# An antibody Fv against a Bacillaceae DUF5658 protein

The Fv covers a largely helical surface of a DUF5658 domain-containing protein from Bacillaceae. VL lies mainly along a loop that runs from aromatic and proline residues into acidic ones. VH reaches across an acidic helix to a hydrophobic patch with a basic rim.

Target sequence: MVELIRIGITVVLTTQASYFAAMILVYESMMDWYEWSTFPDPENIFEKTVNVVTASFIGVAYWAGLRVKKRNWFMKRVYLVGYLSVYTIFATIVYNILYSFVKFLGRTFGWS

Starting Fv: VH: EVQLVESGGGLVQPGGSLRLSCAASGFDADDDYVHWVRQAPGKGLEWVASINTYADRTSYADSVKGRFTISADTSKNTAYLQMNSLRAEDTAVYYCARRPFYFLEYLYDPPRTDYWGQGTLVTVSS VL: DIQMTQSPSSLSASVGDRVTITCRASQSFFTSSAWYQQKPGKAPKLLIYSASTLQSGVPSRFSGSRSGTDFTLTISSLQPEDFATYYCQQYNPRYWTFGQGTKVEIK

Numbering is sequential along each chain. Binder residues carry a VH or VL label, and unlabelled residues belong to the target. All structures and binding effects here are computed, and none is an experimental measurement. Each design is made from the best one so far, the baseline, and compared with it.

## Around the target's D41

The first design, VL Y49K, may leave the binder about as potent as the starting Fv, according to the prediction. The framework tyrosine only grazes D41, whereas the lysine forms a salt bridge with it, and VH R57 also settles against D32. The new ion pair may only just repay the cost of shedding water. The baseline stands.

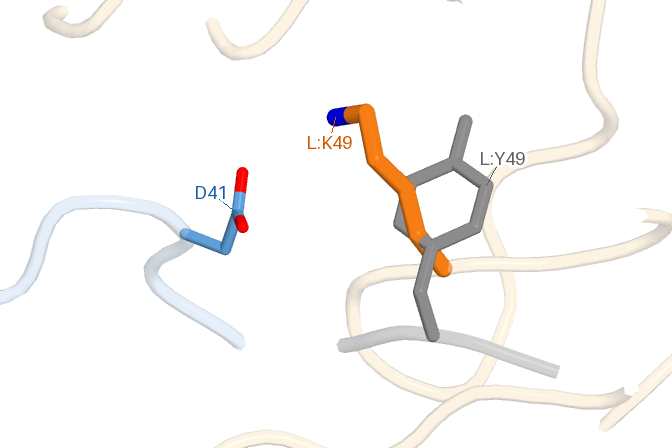
VL Y49K beside target D41, with the old side chain in gray, the new one in orange and the target in blue. In every panel, a dashed line is a polar contact in that particular model; the discussion ignores those that don't recur across predictions.

In the VL Y91M variant, the binder's predicted hold on the target is essentially unchanged. The CDR-L3 tyrosine rests on P40 and D41 and hydrogen-bonds to D41, while methionine merely brushes D41. VL P93 also loses P40, but VH R99 gains a salt bridge to D41 and VH Y106 a hydrogen bond to N51, which may compensate. The tyrosine stays.

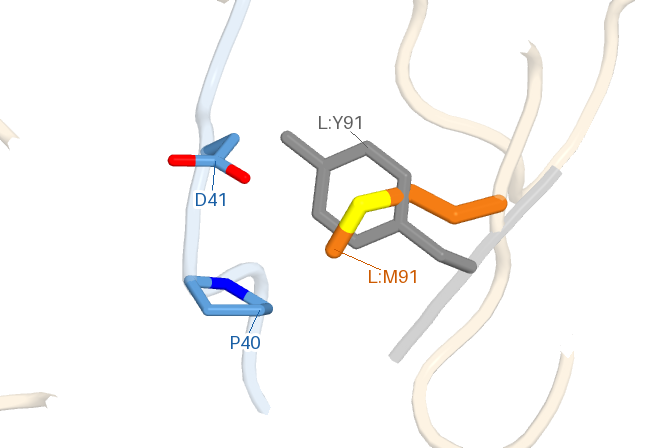
VL Y91M with target P40 and D41.

## The W36 to E43 stretch and the neighbouring helix

Binding after VH A29M/VL S50H is predicted to be weaker. In the baseline, VH A29 makes a backbone hydrogen bond to K69, and VL S50 hydrogen-bonds to the backbone of D41 and P42. The variant has no reliable pose, and the loss cannot be assigned to either substitution. Neither is kept.

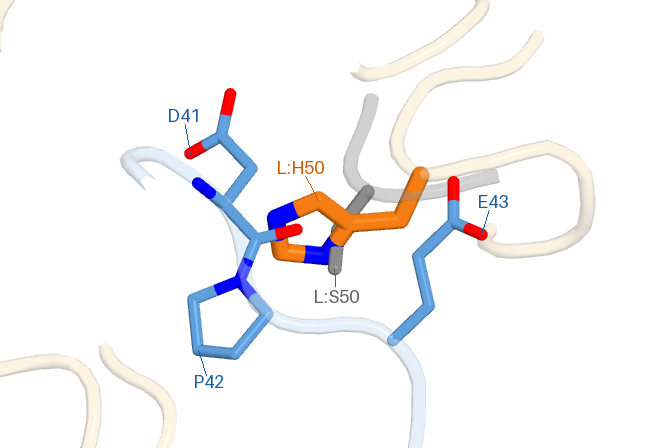
VL S50H with target D41, P42 and E43.

Per the model, VL F30G probably lowers affinity for the target. This CDR-L1 phenylalanine lies across W36, S37, T38 and F39, where the helix turns into the loop. The variant cannot be placed with confidence, but glycine has no side chain to cover that surface, so lost packing is the likely cause.

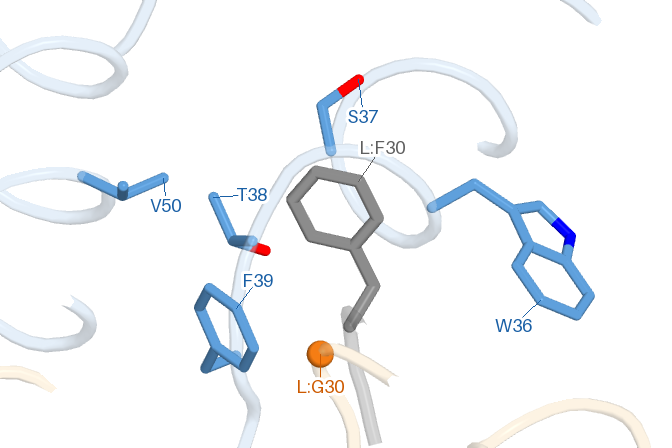
VL F30G laid onto the baseline pose, with target W36, S37, T38, F39 and V50.

VL S50W may make the binder less potent than the baseline, as modelled. Serine's small hydroxyl fits close against the backbone of D41 and P42. An indole probably cannot reproduce that geometry and may crowd the loop, though there is no trustworthy pose in which to check this.

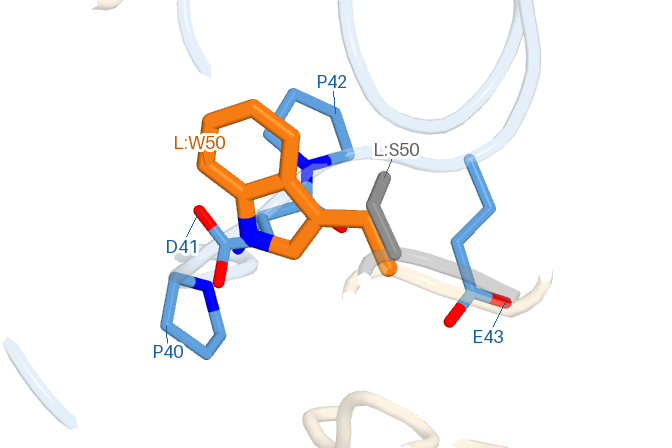
VL S50W superposed on the baseline pose, with target P40 through E43.

In the VH F103T/VL S33E variant, the computed hold on the target is weaker. VH F103 normally nestles among Y34, G59, Y62, W63 and L66, and VL S33 hydrogen-bonds to E43 through both backbone and side chain. Threonine would fill less of the hydrophobic patch, and glutamate would face a like charge. Either could be responsible, and the new contacts are uncertain.

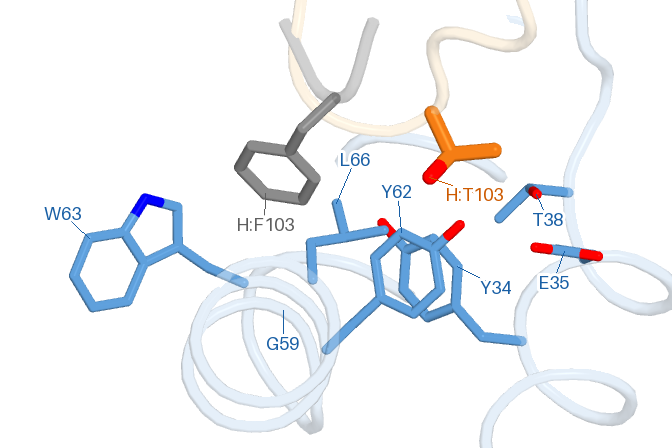
VH F103T laid onto the baseline pose, among target Y34, G59, Y62, W63 and L66.

Binding after VL S33N is expected to be about the same. Asparagine keeps the backbone hydrogen bond to E43 but loses the one made by the serine hydroxyl, and VL R66 no longer packs against E43. The side-chain bond therefore seems dispensable, at least with a neutral replacement. The starting Fv remains the baseline.

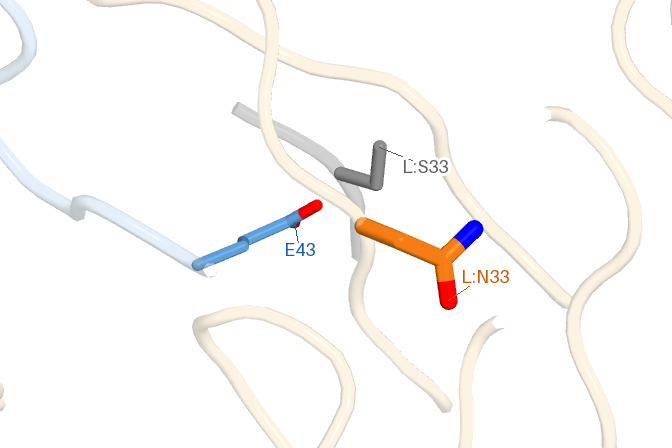
VL S33N next to target E43.

The model suggests that VL S50Y lowers affinity sharply, and it yields no dependable pose. Tyrosine has a hydroxyl, but carries it at the far end of a ring, probably too far out to replace serine's bonds to the D41 and P42 backbone. Together with the tryptophan result, this points to a site with little spare room.

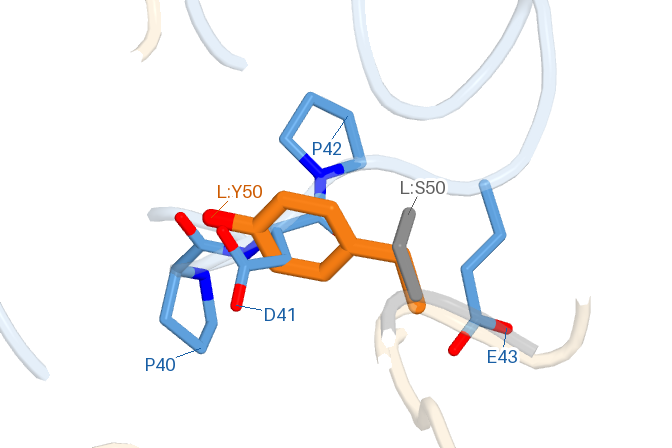
VL S50Y overlaid on the baseline pose, with target P40 through E43.

VH F103Y may leave predicted potency level with the baseline. The ring keeps Y34 and Y62 but trades G59, W63 and L66 for E35 and P40, perhaps because its hydroxyl prefers a more polar setting. VH L104 takes up the contact with W63. The salt bridge from VH D30 to R67 and the hydrogen bond from VH Y33 to E35 disappear, as does an unfavorable approach of VH D31 to E35. These changes seem to cancel, and phenylalanine is retained.

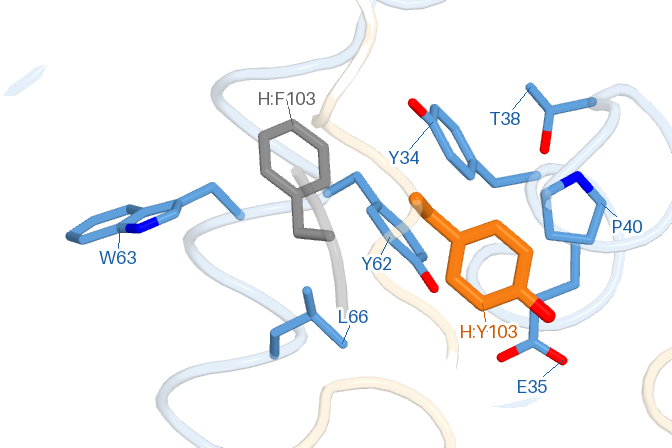
VH F103Y among target Y34, E35, P40, Y62, W63 and L66.

## The acidic face and the basic rim

In the VL Y91E variant, the modelled hold on the target is far weaker. Glutamate replaces the ring that lies on P40 and hydrogen-bonds to D41, and no reliable pose emerges. Since methionine is tolerated here, losing the ring is unlikely to be the whole explanation. Repulsion from D41 fits both results better.

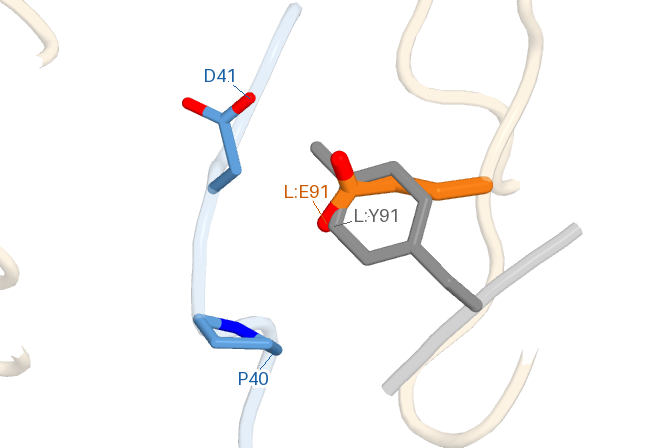
VL Y91E with target P40 and D41.

Binding after VH Y54D/VL S50N is computed to be much weaker. VH Y54 lies against K69 and K70, and although aspartate would complement their charge, it lacks a broad face for their aliphatic stems. Asparagine could also disturb the bonds from VL S50 to the loop backbone. With both changed and the pose uncertain, these effects cannot be separated.

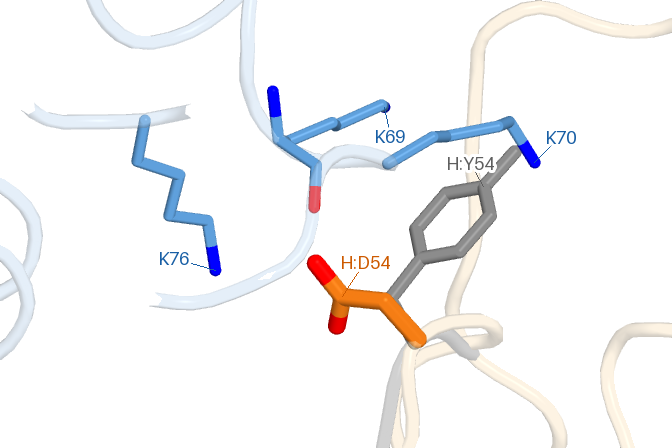
VH Y54D with target K69, K70 and K76.

Per the model, VL R94K probably boosts affinity, and this design becomes the baseline. Lysine keeps the salt bridge that arginine makes with D32, and VH R57 gains packing against that same aspartate. That packing also appears with VL Y49K and VL Y91M without benefit, so the contacts do not really explain the gain. The more compact charged group may simply fit better.

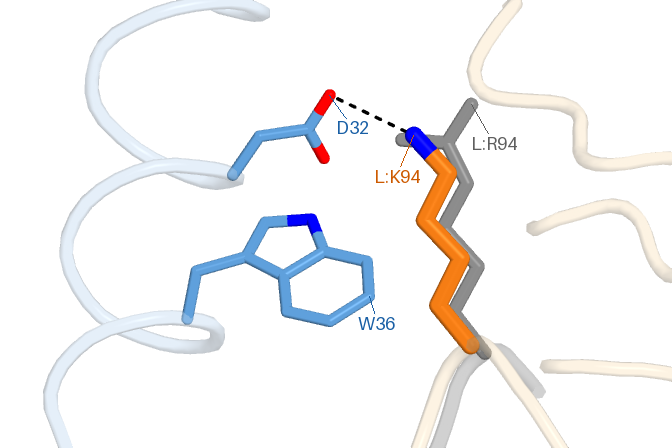
VL R94K with target D32 and W36.

## CDR-L1 and the CDR3 loops around P40

VL T31S, made with VL K94 in place, may leave the binder as potent as the new baseline in the prediction. Threonine and serine both just skim F39 and P40, so the missing methyl group probably matters little. VL R66 loses its packing on E43 at no evident cost. The substitution is not carried forward.

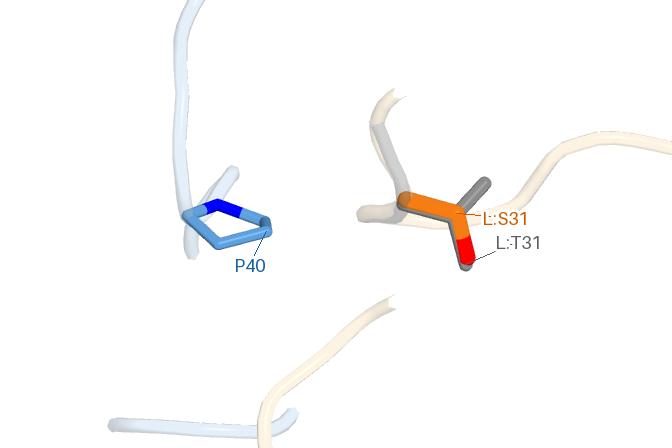
VL T31S beside target P40.

In the VH Y106D/VL F30G variant, the predicted hold is far weaker. In the current baseline VH Y106 rests on P42 and N51, while VL F30 covers W36 through F39. Both rings are removed, a negative charge is added near the acidic loop, and the complex cannot be modelled confidently. The glycine is already unfavorable alone, and the aspartate may add to the damage, though it is not tested separately.

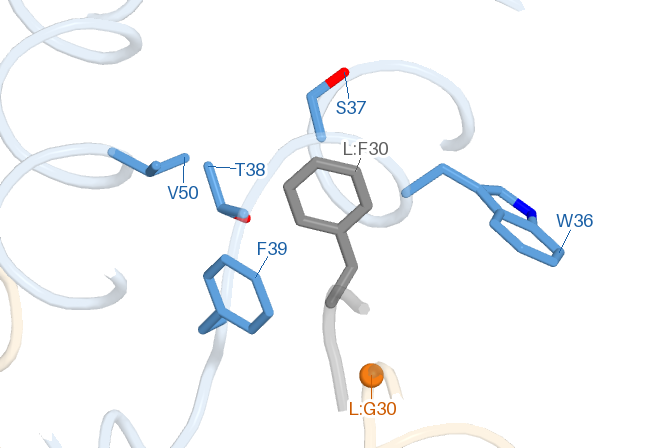
VL F30G with target W36 through F39 and V50.

Binding after VH P110E/VL P93Y is predicted to be stronger, and both substitutions join VL R94K in the baseline. VL P93 contacts P40, and the tyrosine keeps that contact while reaching E35 as well. Neither proline nor glutamate at VH 110 touches the target consistently. Elsewhere, VH F103 loses its packing on Y34 and VL R66 its packing on E43. The tyrosine's wider reach is a plausible source of the gain, but an indirect effect of VH P110E on CDR-H3 cannot be excluded.

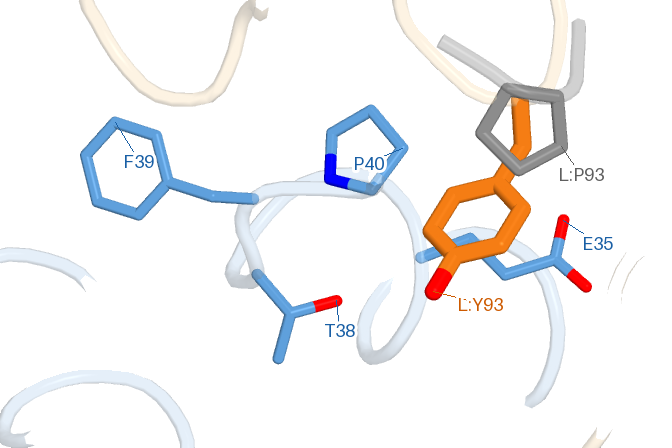
VL P93Y with target E35, T38, F39 and P40.

## CDR-L2 beside E43

According to the model, VL A51I probably lowers affinity, so alanine stays. Both side chains pack against E43, and with isoleucine VL S50 gains packing on D41. However, VL S32 loses P40, VL S33 loses its backbone hydrogen bond to E43, and the distant salt bridge from VH D28 to K70 breaks. The branched side chain may be nudging the whole Fv out of position.

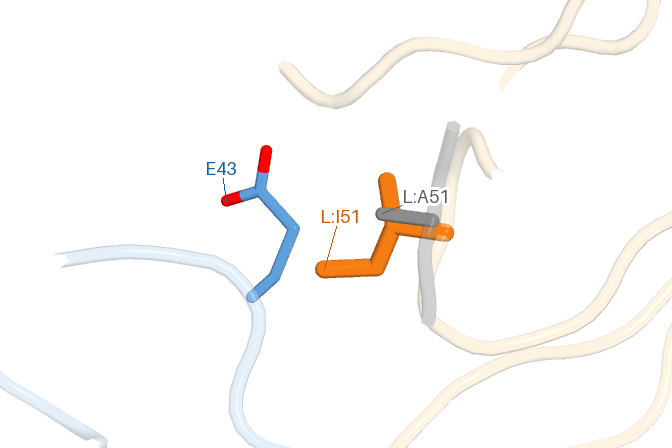
VL A51I against target E43.

## What this surface asks of a binder

The best design overall is VH P110E/VL P93Y/VL R94K. It is predicted to bind far better than the starting Fv, with moderate confidence in the modelled interface.

Final Fv: VH: EVQLVESGGGLVQPGGSLRLSCAASGFDADDDYVHWVRQAPGKGLEWVASINTYADRTSYADSVKGRFTISADTSKNTAYLQMNSLRAEDTAVYYCARRPFYFLEYLYDEPRTDYWGQGTLVTVSS VL: DIQMTQSPSSLSASVGDRVTITCRASQSFFTSSAWYQQKPGKAPKLLIYSASTLQSGVPSRFSGSRSGTDFTLTISSLQPEDFATYYCQQYNYKYWTFGQGTKVEIK

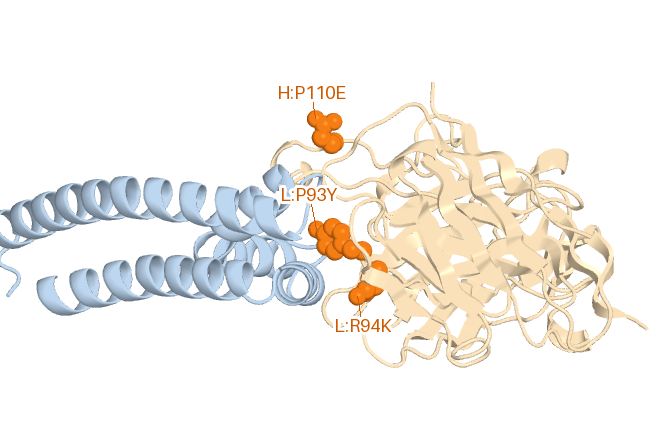
The whole final complex, with the target in pale blue, the binder in pale orange and the side chains that differ from the start as orange spheres.

The predictions favor aromatic cover around the target's loop and small residues where CDR-L2 presses close to it. The clearest cases are phenylalanine at VL 30 over W36 through F39, serine at VL 50 against the D41 and P42 backbone, and alanine at VL 51 beside E43. On the acidic helix, they prefer lysine to arginine at VL 94 opposite D32. They also favor tyrosine at VL 93 spanning E35 and P40, although it is tested only together with VH E110.

At VH 103, either phenylalanine or tyrosine serves beside Y62. VH Y54 on the basic rim and VH Y106 near P42 look worth keeping, though that evidence comes from paired substitutions. VL 31, 33 and 91 accept the neutral replacements tried, and an extra salt bridge from VL 49 brings no predicted gain. The changes the predictions disfavor are stripping away the VL F30 ring, adding bulk at VL 50 or 51, and placing a carboxylate against the acidic loop, most clearly at VL 91.